Target, integration host factor subunit beta from an unclassified Candidatus Accumulibacter: MTMTMKTNDLIDLTTRITGIPEVFVRDAIETALLVIIDALAEDETVKLRGLGKFSVRRRLPMLGVIPGGELECSIKGPRVPHFSGAEKLQAELNLRRGG

Starting binder, a 126-residue nanobody: QVQLVESGGGLVQPGGSLRLSCAASGSIGRVMRSGWYRQAPGKQRELVAHIRPLDRTNYADSVKGRFTISRDNAKNTVYLQMNSLKPEDTAVYYCNEQRLRRPGGKKGPLTPEDSWGQGTQVTVSS

Structure prediction before any mutation:
Amino acid sequence: MTMTMKTNDLIDLTTRITGIPEVFVRDAIETALLVIIDALAEDETVKLRGLGKFSVRRRLPMLGVIPGGELECSIKGPRVPHFSGAEKLQAELNLRRGG
Amino acid sequence: QVQLVESGGGLVQPGGSLRLSCAASGSIGRVMRSGWYRQAPGKQRELVAHIRPLDRTNYADSVKGRFTISRDNAKNTVYLQMNSLKPEDTAVYYCNEQRLRRPGGKKGPLTPEDSWGQGTQVTVSS
């Protein structure tokens, strides 16, 4: 069995830990996720202290060979999300299970 | 339901200025972003400018330095100040807002919803 924390699980845990009524926690978390998505859609980097940095990058386009042997690429690759973990996160991961 | 009403369009000579307004009324949700798009005859609609909360703005390259987007939260109104107008700016300008709503009520997910105005004509010519 693979354990996966879904959005509702995150909301439920945050509600339990904070004691804030679930409706307000849900509203805040869902809004934050949508704000992050909107910022990334505008090519803005989202850096979250202690967690990491979300950014948008373009993957390399497929390169083709045309008659005559020349390499040509005129099509941009798709924009994809990228996550880079913070140094504190990396240290935490390896402290718990790296040792 | 949100109703968006644009105003401030008109005829102006090159080098002139106009200020567009977009007033929101009706059922008011939380604003994710507001903006202006424009469409010239025979062309696709294009982004002109967006403004997000905390005055985070984005502009099309063709209008940077000439146009300024702003928002008055008390009046639920977004403005586009257009300076140094060129004939190429001639178009119908549309207001757009994306607001967060729960269309299913308390049990529904928080969902972005786009609203569009009817458009206001801007004509820049001698």

The target site comprises helical residues R26, D27, E30, T31, L34, V35, D38, A39 and E42, plus loop residues E44 and K76. Numbering runs sequentially along each chain, and all mutations are in the binder. Every structure and binding outcome here is computed, not measured. Each candidate is built on, and compared with, the current lead, initially the starting nanobody.

The first candidate combines R30F in CDR1 with L100M in CDR3. The starting binder has no reliable pose, so neither residue has known partners. Would ordering this pair give you a better binder?

Prediction: No, a worse binder. The pose remains uncertain, leaving no contacts to explain why.

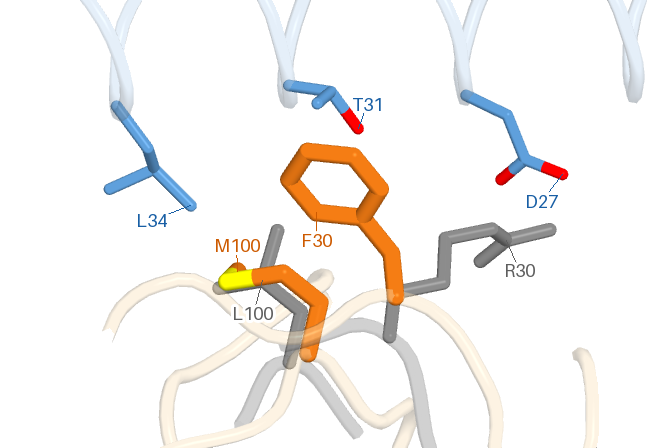
R30F and L100M near target D27, T31 and L34, with old side chains gray, new ones orange and target residues blue. Here and below, any dashes link polar atoms that lie close in one sampled model; some don't hold up in repeat predictions, and the text doesn't count them.

Next come R52H and N58F in CDR2, with P112L in CDR3, again without known partners. Is binding diminished in this variant?

Prediction: Yes, diminished. With no trustworthy pose, the loss cannot be traced to any one mutation.

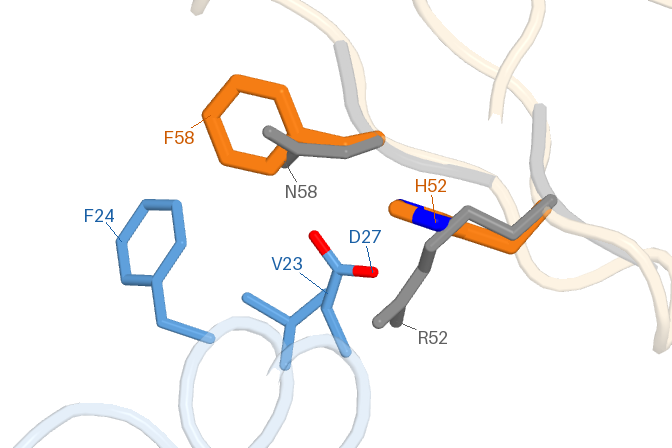
R52H and N58F with target V23, F24 and D27, the old binder overlaid on the new pose.

Q98K replaces a neutral CDR3 amide, whose contacts are unknown, with a positive charge. Does it make the association less stable?

Prediction: No, association becomes far more stable. A credible pose appears, with K98 forming a salt bridge to target D38. The charge probably anchors the binder on this acidic helix. This candidate becomes the current lead.

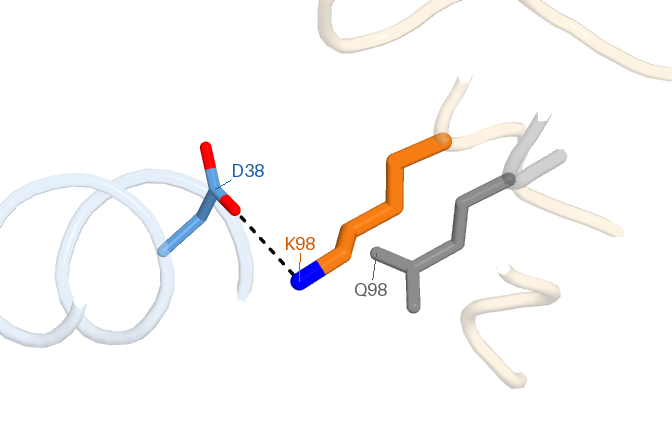
Q98K beside target D38.

D55G removes a CDR2 carboxylate that has no steady target contact. Would it give you a better binder?

Prediction: No, a roughly equivalent one. G55 makes no steady contact either. Binder H50 now rests against target E42 and the L110 backbone hydrogen-bonds to target E30, without evident benefit. The lead stays.

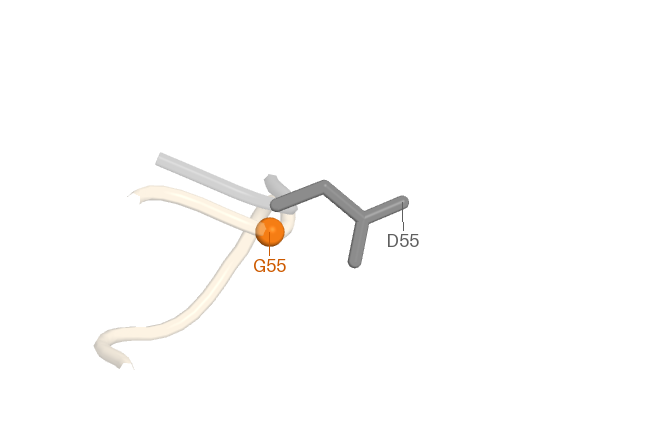
D55G, with no target residue close enough to draw.

H50N alters a CDR2 residue that hydrogen-bonds to target E44. Is binding diminished?

Prediction: No, it is essentially undiminished. N50 bonds to target E42 instead and binder N58 picks up E44, while binder R33 loses its salt bridge to E42. These changes may cancel, and the lead stays.

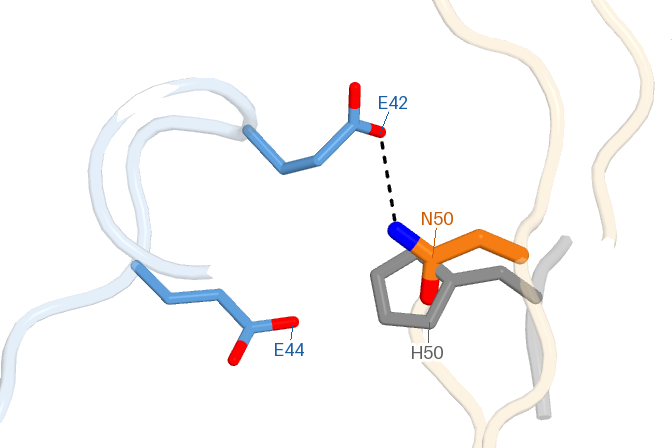
H50N beside target E42 and E44.

H50N now returns alongside M32L and P112A. In CDR1, M32 packs against target L34, V35 and D38; in CDR3, P112 lies against L34. Does the trio make the association less stable?

Prediction: No, association becomes more stable. L32 keeps V35 and D38, A112 only grazes L34, and N50, N58 and R33 change as before. Binder framework residue Y37 settles against target E42, and K98 against D38. Since H50N alone is neutral, the gain probably involves one or both smaller side chains, perhaps allowing a closer fit. All three mutations enter the lead.

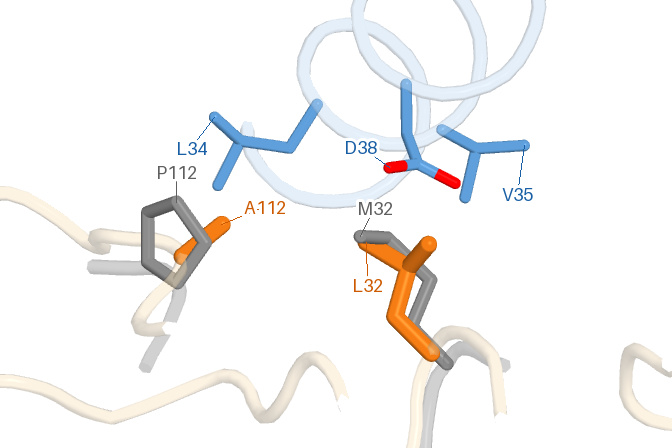
M32L and P112A near target L34, V35 and D38.

N50H and A112P undo two of those mutations, accompanied by D55G. N50 hydrogen-bonds to target E42, A112 brushes L34, and D55 has no steady partner. Would this give you a better binder?

Prediction: No, a worse binder. P112 regains packing on L34, but H50 leans on E42 without the hydrogen bond, and binder Y37 loses its packing there. A poorer fit around E42 may be responsible, though no single mutation is isolated.

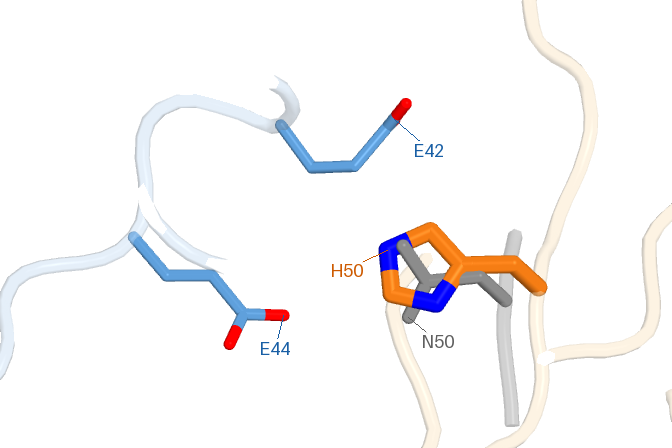
N50H beside target E42 and E44.

L100S swaps a CDR3 leucine, packed against target T31 and L34, for a small polar residue. Is binding diminished?

Prediction: No; it is enhanced. S100 hardly reaches L34, binder A112 now packs there, and binder L32 loosens from target V35 and D38. These contacts do not readily explain the gain, though less bulk may ease the loop's fit. L100S joins the lead.

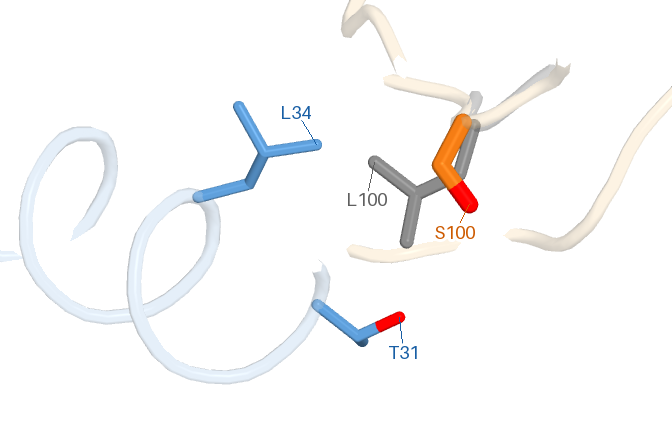
L100S near target T31 and L34.

L54N in CDR2 and D114G in CDR3 change residues without steady target contacts. Do they make the association less stable?

Prediction: No, association becomes more stable. Neither new residue finds a partner, but binder R33 recovers its salt bridge to target E42. The effect seems indirect, perhaps through loop shape or reduced negative charge. Both are carried forward, with the credit unassigned.

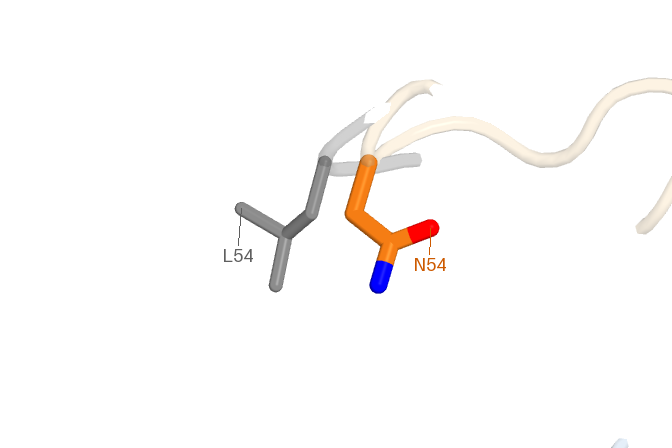
L54N, with no target residue close enough to draw.

L32E puts a carboxylate where leucine lightly touches target T31, L34 and V35. Would ordering it give you a better binder?

Prediction: No, a far worse binder. E32 skims T31 and V35, while binder N50 and N58 lose their hydrogen bonds and R52 leaves target A39. An acid is probably unwelcome on this partly nonpolar patch flanked by carboxylates.

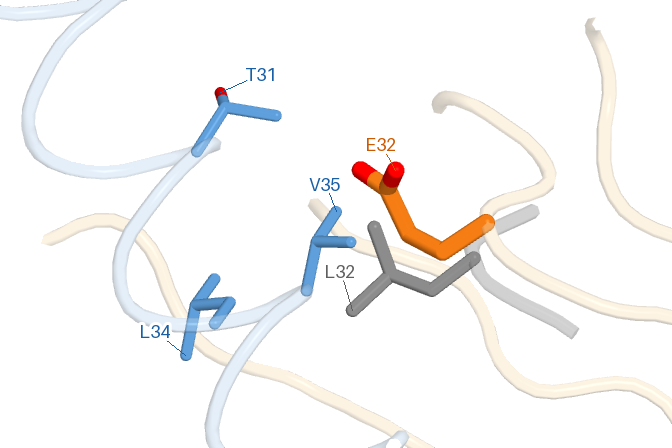
L32E near target T31, L34 and V35.

R30Y replaces an arginine that salt-bridges to target D27 and hydrogen-bonds to T31. Is binding diminished?

Prediction: Yes, diminished. Y30 packs against and hydrogen-bonds to D27, but the charge pairing and T31 bond are gone, as is binder K98's packing on target D38. A neutral ring seems an incomplete substitute for the charge.

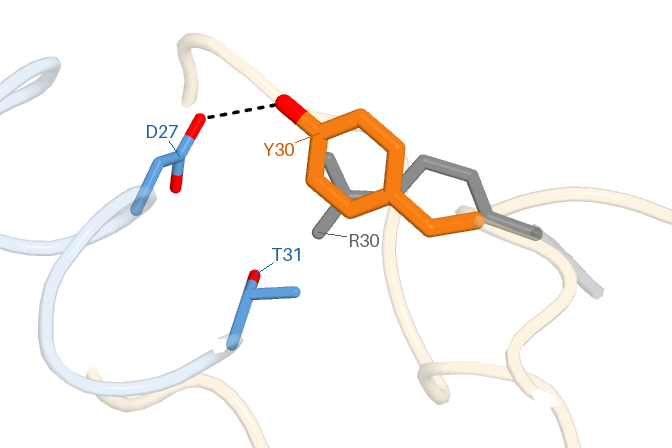
R30Y beside target D27 and T31.

L32P and N58K arrive together. L32 lightly touches the target helix, and N58 hydrogen-bonds to target E44. Do they make the association less stable?

Prediction: Yes, far less stable. P32 only brushes V35, and K58 bonds to the backbone of target E42. Binder R33 and Y37 lose their packing on E42, and N50 its hydrogen bond. Proline may distort CDR1, or lysine may be too long; either way, added positive charge does not guarantee a gain.

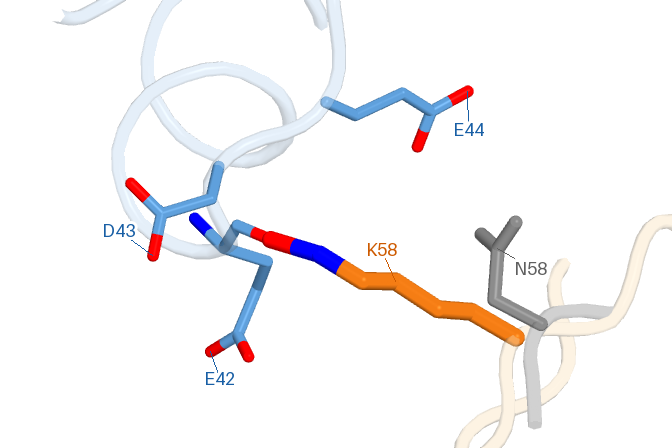
N58K near target E42, D43 and E44.

R33N and R102Y replace two arginines. R33 in CDR1 packs against and salt-bridges to target D38 and E42; R102 in CDR3 pairs with target D27 and E30. Would this give you a better binder?

Prediction: No, a far worse one. N33 keeps packing and a hydrogen bond at D38, while Y102 has no steady partner. Binder K98 reaches E42, but binder K107 approaches the like-charged target R26. Losing salt bridges at both ends of the site is the likely cost, though each mutation's share is unknown.

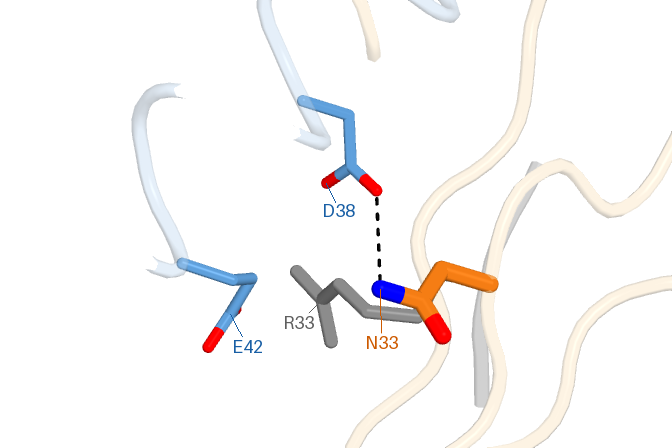
R33N beside target D38 and E42.

N58D turns the amide that hydrogen-bonds to target E44 into a similarly sized acid. Is binding diminished?

Prediction: Yes, greatly diminished. D58 has no steady contact, binder Y37 loses its packing and N50 its bond at target E42, and R52 leaves target A39. Exchanging a hydrogen-bond donor for a negative charge probably repels the nearby glutamates.

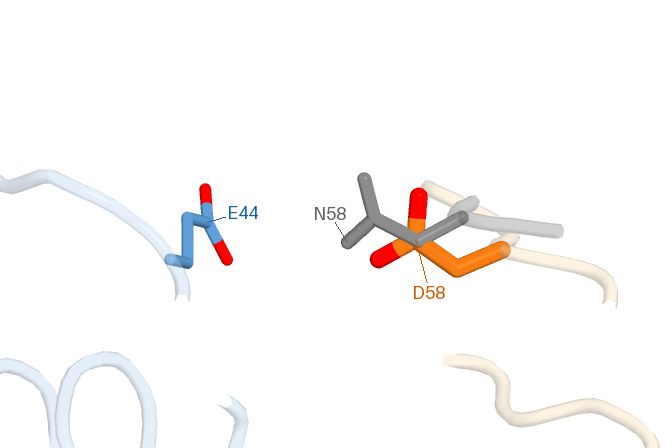
N58D near target E44.

R56T shortens and neutralizes a CDR2 residue that salt-bridges to target E44. Does it make the association less stable?

Prediction: Yes, much less stable. T56 finds no steady partner and the binder adopts a different pose, suggesting that the bridge helps set its orientation.

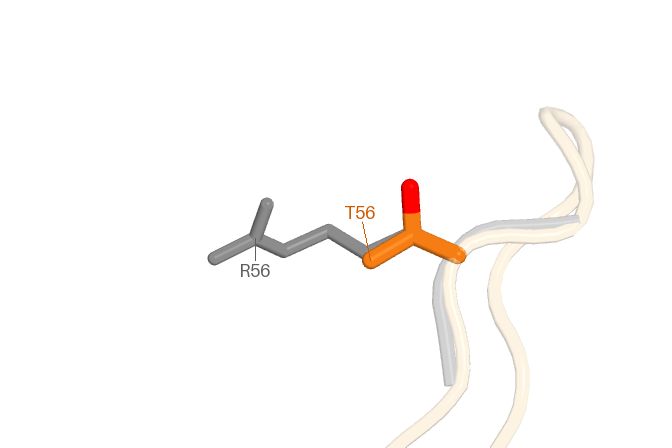
R56T, with the old binder overlaid on the new pose and no target residue close enough to draw.

R33K comes paired with R52N. R33 engages target D38 and E42, while R52 salt-bridges to target D38 and E44 and packs against A39. Would the pair give you a better binder?

Prediction: No, a far worse binder, with no reliable pose. Lysine keeps the charge but lacks arginine's broad hydrogen-bonding group, and asparagine loses both charge and reach. Either could contribute.

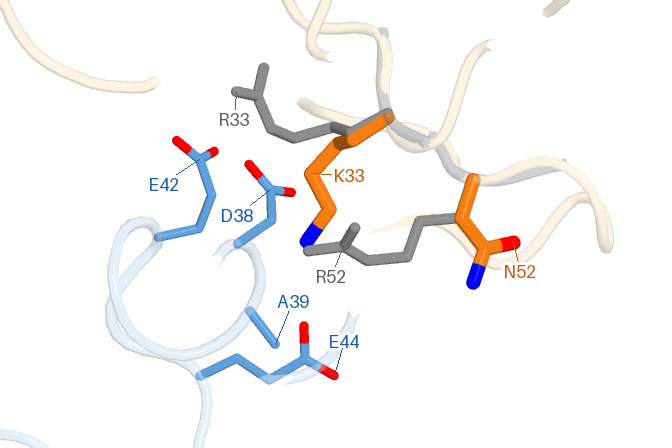
R33K and R52N near target D38, A39, E42 and E44, the variant overlaid on the earlier pose.

R52S changes that same arginine alone, the one spanning target D38, A39 and E44. Is binding diminished?

Prediction: Yes, sharply diminished. S52 makes no steady contact and the pose changes. Position 52 appears to need a long, positive side chain to link the target's helix and loop.

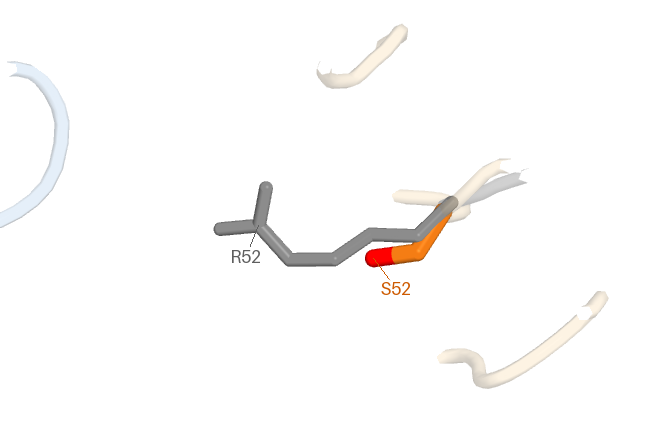
R52S, with the old binder overlaid on the new pose and no target residue close enough to draw.

L32I, R33M and K98Q are combined next. L32 grazes the target helix, R33 bridges target D38 and E42, and K98 packs against and pairs with D38. Do they make the association less stable?

Prediction: Yes, far less stable, and no dependable pose remains. Removing positive charges around D38 is the likely cause, consistent with the earlier gain from Q98K, although L32I cannot be judged separately.

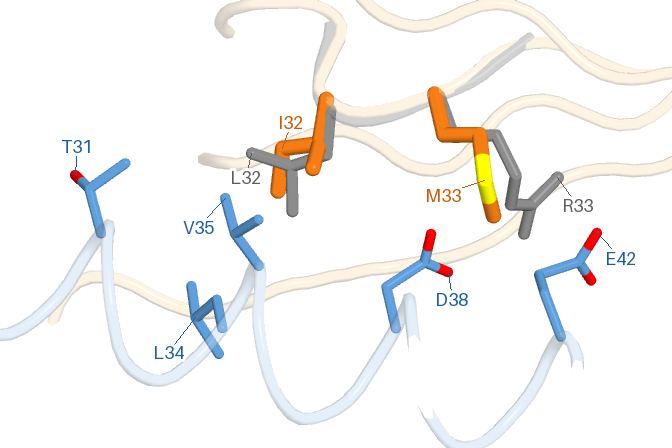
L32I and R33M near target T31, L34, V35, D38 and E42, the variant overlaid on the earlier pose.

The best design overall carries M32L, H50N, L54N, Q98K, L100S, P112A and D114G. It has a confidently modelled interface and is predicted to bind far better than the start.

Final sequence: QVQLVESGGGLVQPGGSLRLSCAASGSIGRVLRSGWYRQAPGKQRELVANIRPNDRTNYADSVKGRFTISRDNAKNTVYLQMNSLKPEDTAVYYCNEKRSRRPGGKKGPLTAEGSWGQGTQVTVSS

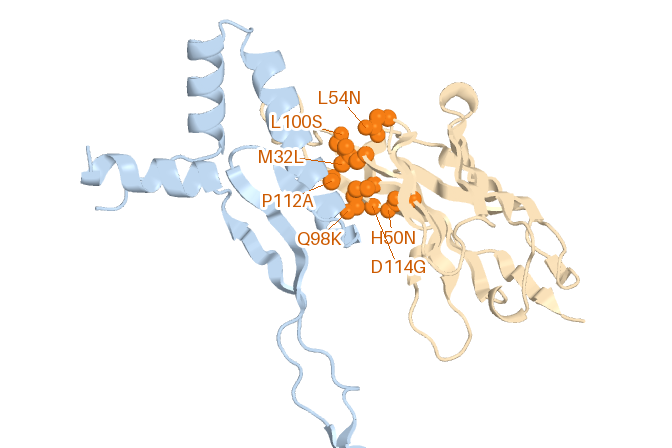
The final complex, with the target pale blue, the binder pale orange and the mutated side chains as orange spheres.

The predictions favor long, positive side chains placed against this target's acidic residues. Binder R33, R52 and K98 surround target D38, with R33 also reaching E42, and R52 and R56 holding E44. At the other end, binder R30 pairs with target D27, and R102 with D27 and E30. Single mutations support the importance of positions 30, 52, 56 and 98; the evidence for 33 and 102 comes only from combinations.

Neutral hydrogen-bond donors complete the modelled network, with binder Y37 and N50 at target E42 and N58 at E44. Around target T31 and L34, the predictions favor modest packing from binder L110 and A112, with serine preferred to leucine at 100. They argue against acids at binder positions 32 and 58, and against trading the salt-bridging residues for neutral ones.